# A nanobody against a helical face of a Weissella DUF1048 protein

A protein surface that mixes carboxylates with hydrocarbon poses an awkward chemical problem: covering the nonpolar groups is favorable, but stripping water from the charges beside them is costly. The site examined here, on a DUF1048 domain-containing protein from Weissella, was such a surface, largely helical, with aspartates and glutamates scattered among leucines. Every binding outcome below came from scoring the interface of a predicted structure, so neither structures nor outcomes were measured.

Target sequence, possibly one domain of the protein: MNLMNTFTKQLNEKKEYRAMVKRAEKLPADYFHAFKAIQSYAFTMGTIDWHLFDDVIDLLELGAAEQKPVKMIVGDDVAAFVDELIGEDRYDWQAKYRQRLNDYFKNR

Starting nanobody sequence: DVQLQASGGGSVQAGGSLRLSCVASQNISTNGPSGWYRQVPGSQRERVALIFGKNALYAGSVEGRFTISRDNAKNSIYLQMNNLKPEDSAVYYCRARRFDEYWGQGTQVTVSS

Residues were numbered sequentially along each chain, not by an antibody scheme. Each trial mutated the best design so far, called the reference. The first reference was the starting nanobody, which could not be placed reliably on the target, so none of its residues had assignable contacts.

## The three CDR loops

Trial 1 put tyrosine in place of the binder's Arg95, in CDR3. The predicted effect was negative, and the placement remained uncertain. Removing a positive charge may have been unhelpful against an acidic surface, though no contacts could confirm this.

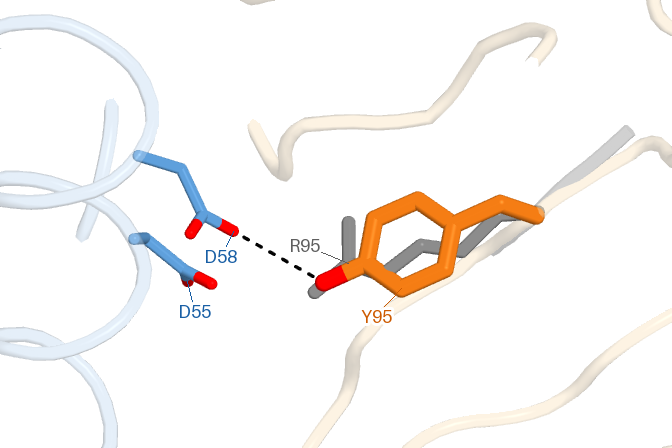
Tyrosine in place of Arg95 near target Asp55 and Asp58, with the old side chain gray, the new one orange and target residues blue. Dashes in these pictures mark polar contacts in a single prediction; only those that persist from model to model count as bonds in the text.

Trial 2 introduced aspartate in place of Asn31, in CDR1. Predicted binding was weaker, again without a dependable structure. An added carboxylate was plausibly a poor match for a site that already carried many.

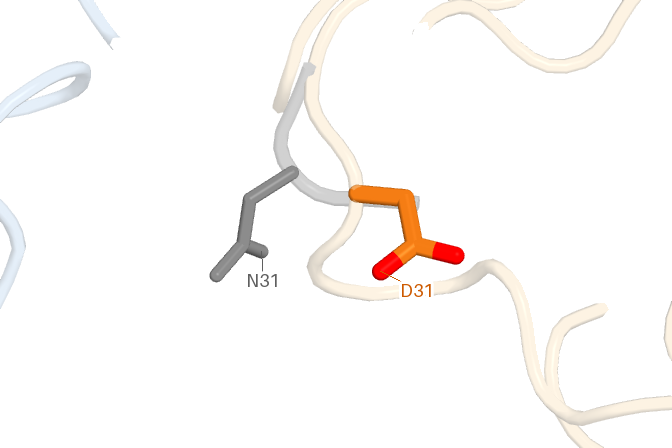
Aspartate in place of Asn31, with the old binder overlaid on the new pose and no target residue close enough to draw.

Trial 3 combined three CDR2 mutations: arginine in place of Leu50, asparagine in place of Phe52 and histidine in place of Leu57. Predicted binding was essentially unchanged, and the reference stayed. This variant did have assignable contacts: Arg50 hydrogen-bonded to the backbone of target Leu85, His57 to target Asp89, and Asn52 grazed target His51, Leu52, Asp55 and Leu85. These polar contacts brought no net advantage.

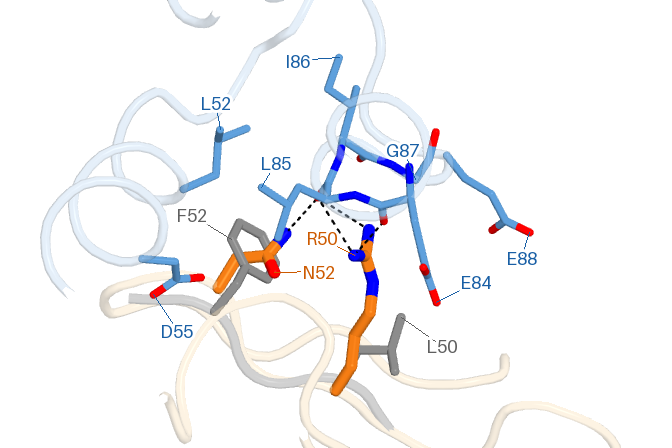
Asparagine in place of Phe52 and arginine in place of Leu50, with the old binder overlaid on the new pose, near target Leu52, Asp55, Glu84 and Leu85.

Trial 4 placed isoleucine at Tyr58 and glycine at Ala59, both in the binder's CDR2, with phenylalanine in place of Arg95. The combination was predicted to diminish binding. No reliable interface emerged, and the three mutations could not be judged separately.

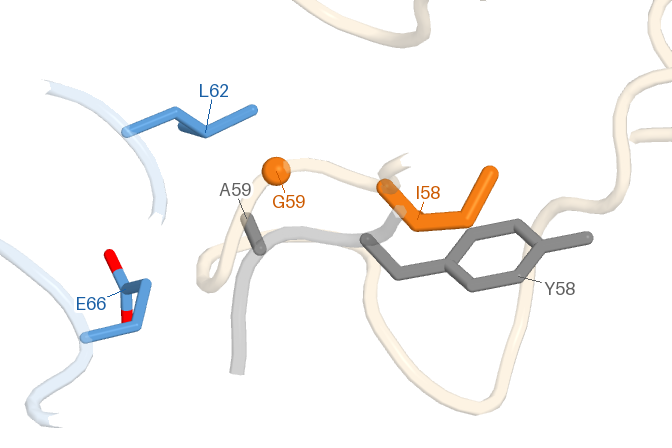
Isoleucine in place of Tyr58 and glycine in place of Ala59, near target Leu62 and Glu66.

Trial 5 used tyrosine in place of Pro33 in CDR1, with histidine in place of Arg95 and asparagine in place of Arg97 in CDR3. Predicted binding weakened, and the complex stayed ill defined. The loss of two positive charges was one possible cause, and the bulk of tyrosine another.

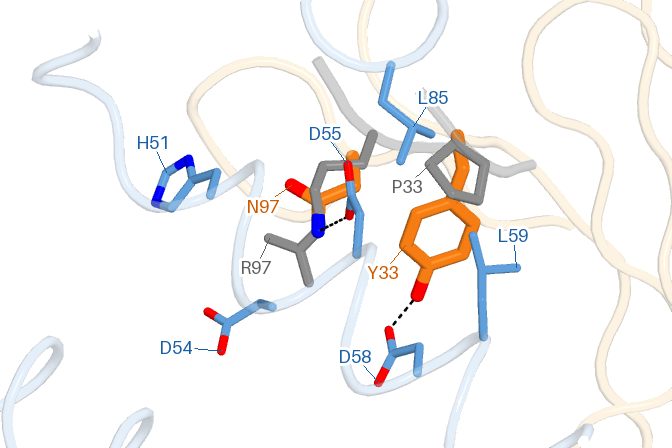
Tyrosine in place of Pro33 and asparagine in place of Arg97, near target His51, Asp54, Asp55 and Asp58.

Trial 6 tested aspartate in place of the binder's Leu50 alone. Its predicted effect was negative. The model again settled on no trustworthy arrangement, so repulsion from the target's acids was only a conjecture.

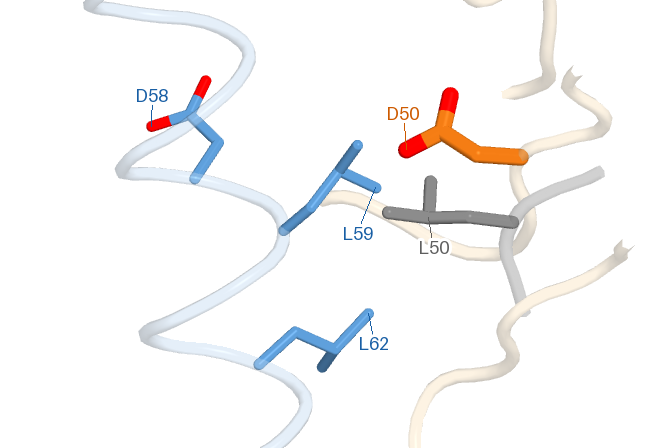
Aspartate in place of Leu50, near target Asp58, Leu59 and Leu62.

Trial 7 brought together tyrosine in place of Leu50, glutamate in place of Leu57 and tyrosine in place of Arg97. This set was predicted to diminish binding, with the placement still unresolved. Like the other losing variants so far, it made the binder more negative, which suggested a role for charge. The starting nanobody remained the reference.

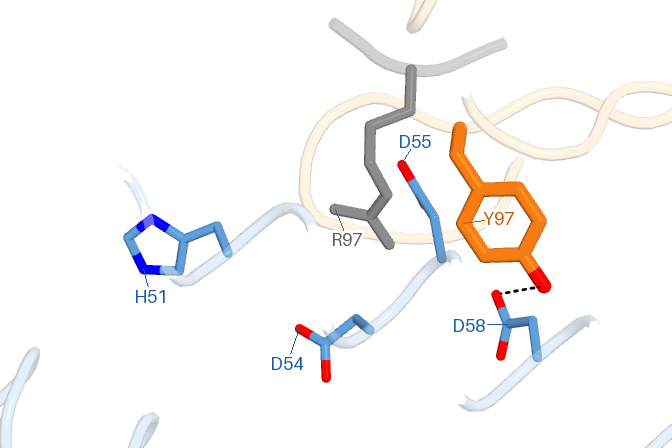
Tyrosine in place of Arg97, near target His51, Asp54, Asp55 and Asp58.

## CDR2 and its neighbors

Trial 8 put leucine in place of Gly53, in the binder's CDR2. Predicted binding was stronger, and this design became the reference. The nanobody now had a defined position, with Leu53 resting against target Phe81 and Glu84. Leucine probably supplied a nonpolar anchor against the aromatic ring and the glutamate's methylene groups, which glycine could not offer.

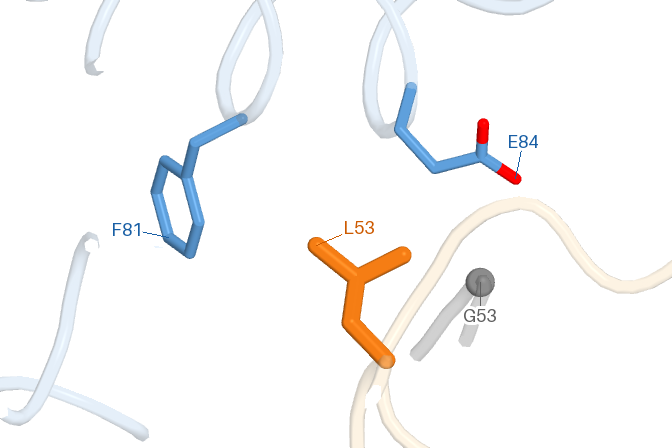
Leucine in place of Gly53, beside target Phe81 and Glu84.

Trial 9 introduced tryptophan in place of the binder's Ala59, which had only brushed target Leu62. The predicted effect was strongly negative. The defined placement was lost, perhaps because the indole ring was too large for the space available.

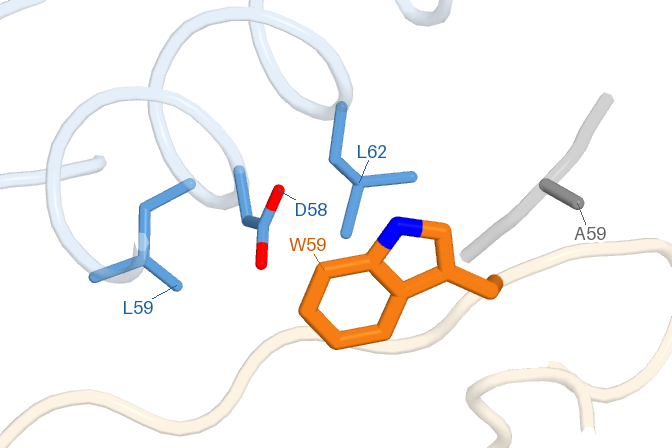
Tryptophan in place of Ala59, near target Asp58, Leu59 and Leu62.

Trial 10 combined tryptophan in place of Ala59 with asparagine in place of Gly32 and leucine in place of Phe52. Gly32 had lightly touched target Asp55 and Leu85, while Phe52 had lain against target Leu59, Phe81, Glu84 and Leu85. Predicted binding was far weaker, and no reliable complex remained. Tryptophan alone had done similar damage, so little could be learned about the other two mutations.

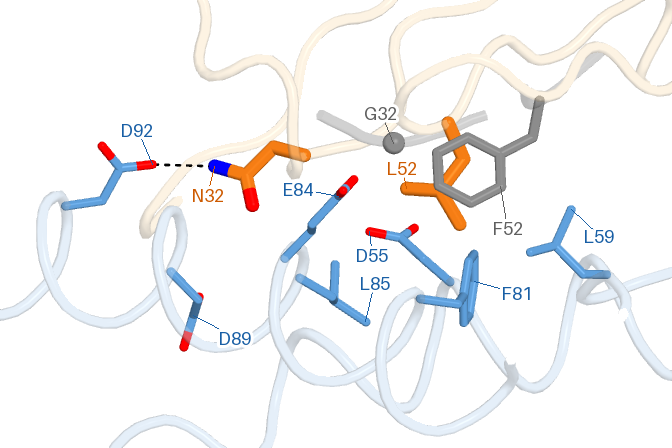
Leucine in place of Phe52 and asparagine in place of Gly32, near target Asp55, Leu59, Phe81, Glu84 and Leu85.

Trial 11 tested threonine in place of the binder's Asn55, which had hydrogen-bonded to the backbone of target Met72 and Ile73. The mutation was predicted to boost binding and was carried forward alongside Leu53. Thr55 kept only the bond to Ile73, so hydrogen bonding did not explain the gain. A compact, partly nonpolar side chain may have suited these hydrophobic neighbors better.

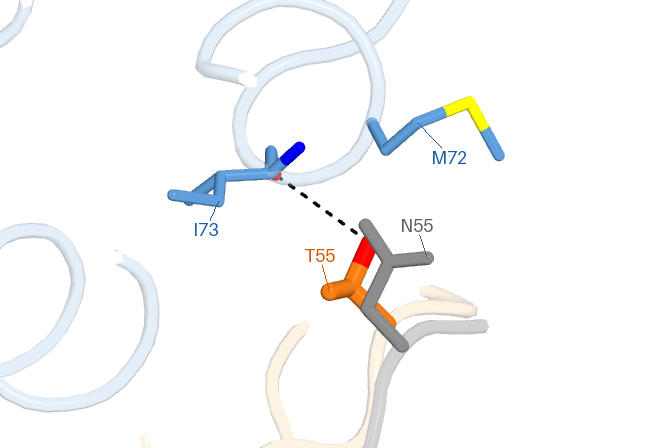
Threonine in place of Asn55, beside target Met72 and Ile73.

## The region around target Asp55

Trial 12 put glycine in place of the binder's Pro33, whose ring had pressed against target Asp55 and Leu59. The predicted effect was negative. Gly33 made only glancing contact with Asp55, and the nanobody shifted. Binder Thr30 gained a hydrogen bond to target Glu88, and Phe52 gained contact with target Asp55 and Val56 while leaving Glu84. Binder Leu50 and Leu57 lost contact with target Leu59 and Gly63, respectively. The lost packing apparently outweighed the gains.

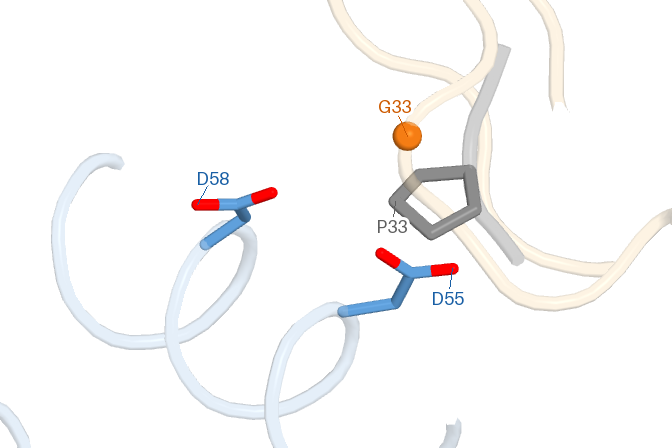
Glycine in place of Pro33, with the old binder overlaid on the new pose, near target Asp55 and Asp58.

Trial 13 placed tryptophan at the same Pro33. It was predicted to diminish binding sharply. The nanobody could no longer be positioned with confidence, suggesting too little room for so large a side chain.

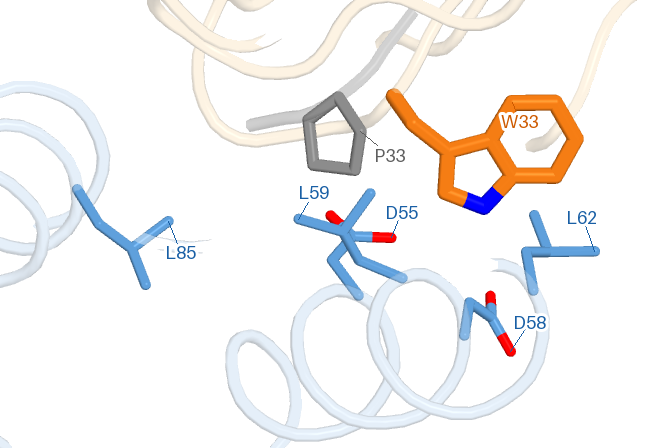
Tryptophan in place of Pro33, near target Asp55, Asp58, Leu59, Leu62 and Leu85.

Trial 14 combined glycine in place of Pro33, methionine in place of Phe52 and glycine in place of Phe99. Pro33 and Phe52 had held the contacts described above, and Phe99, in CDR3, had leaned on target Trp93. Predicted binding was much stronger, and all three mutations entered the reference.

The nanobody shifted so that the Gly33 backbone hydrogen-bonded to target Asp55, Met52 lay across target Asp55, Val56 and Leu59, and Gly99 just reached target Asp49 and His51. Binder Asn31, Leu53 and Thr55 gained packing against target Leu52, Leu85 and Leu59, respectively. Binder Leu57 left target Gly63, and Tyr58 lost a backbone hydrogen bond to target Glu66, but binder Glu63 also escaped the like charge of Glu66. Since Gly33 alone had been unfavorable, the gain required at least one of the other mutations. Smaller, more flexible residues may together have allowed a closer fit.

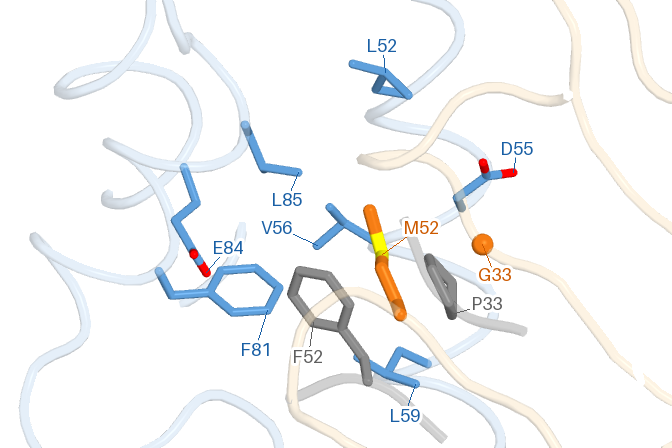
Methionine in place of Phe52 and glycine in place of Pro33, among target Leu52, Asp55, Val56, Leu59, Phe81 and Leu85.

Trial 15 introduced histidine in place of the binder's Gly33, whose backbone had bonded to target Asp55. Predicted binding was weaker. His33 kept that bond, packed against target Asp55 and Asp58, and hydrogen-bonded to Asp58. However, binder Arg95 lost its salt bridge to Asp58, Arg97 lost contact with target His51, and Thr55 with target Leu59, while binder Glu63 again approached target Glu66. Histidine seemed to have won its contacts at the expense of more valuable ones.

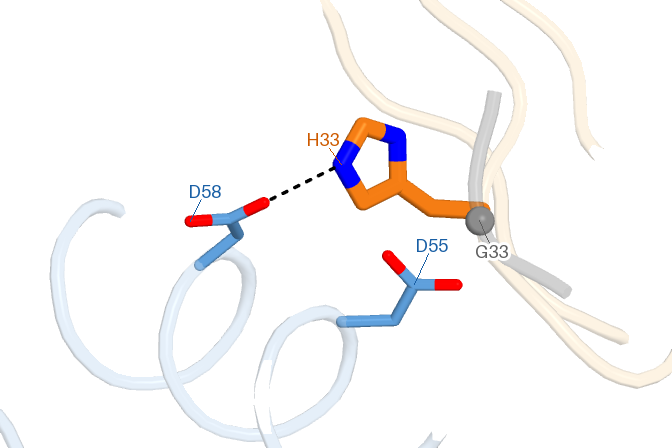
Histidine in place of Gly33, beside target Asp55 and Asp58.

## The edge at target Leu62 and Glu66

Trial 16 tested leucine in place of the binder's Ala59, which had grazed target Leu62 and Glu66. The predicted effect was neutral, and alanine was retained. Leucine touched the same residues just as lightly, suggesting that this position tolerated moderate bulk without profiting from it.

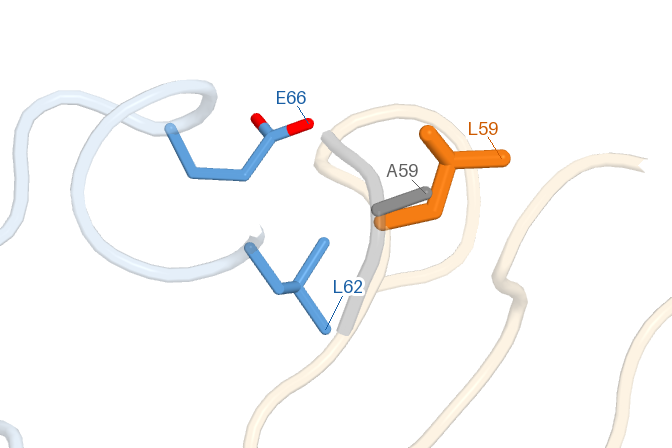
Leucine in place of Ala59, near target Leu62 and Glu66.

## The interface as a whole

The best design came from trial 14 and differed from the start by Gly33, Met52, Leu53, Thr55 and Gly99. Its interface was modelled with confidence, and its predicted binding was far stronger than that of the starting nanobody.

Final nanobody sequence: DVQLQASGGGSVQAGGSLRLSCVASQNISTNGGSGWYRQVPGSQRERVALIMLKTALYAGSVEGRFTISRDNAKNSIYLQMNNLKPEDSAVYYCRARRGDEYWGQGTQVTVSS

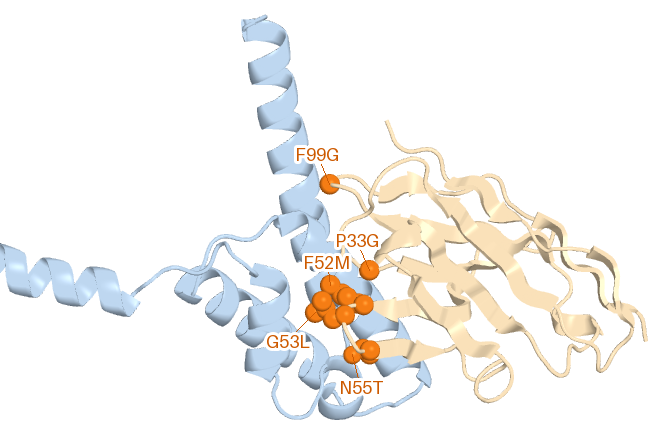
The whole final complex, with the target pale blue, the binder pale orange and the side chains that differ from the start as orange spheres.

The predictions favored medium-sized nonpolar side chains in CDR2. Binder Leu50, Met52 and Leu57 converged on target Leu59, while Leu53 covered target Phe81, Glu84 and Leu85. Small polar residues anchored the margins, with binder Thr55 and Asn31 hydrogen-bonded to the backbone of target Ile73 and Leu85, respectively.

The target's acids were matched by arginines. Binder Arg95 formed salt bridges with target Asp55 and Asp58, Arg97 with Asp55, and framework Arg47 with Asp58 and Glu61, despite lying near target Arg23. At the edge, the binder's Gly60 backbone bonded to target Glu66, and its Glu63 paired with target Lys68. Glycine at binder position 33 was favored only in the company of Met52 and Gly99.

The predictions argued against tryptophan at binder positions 33 and 59, histidine at 33, aspartate at 31 or 50, and replacing the CDR3 arginines, although the charge changes were tested only before a reliable placement existed. Overall, they favored compact hydrophobic packing flanked by positive charge, with room left for the arginines to reach the target's aspartates.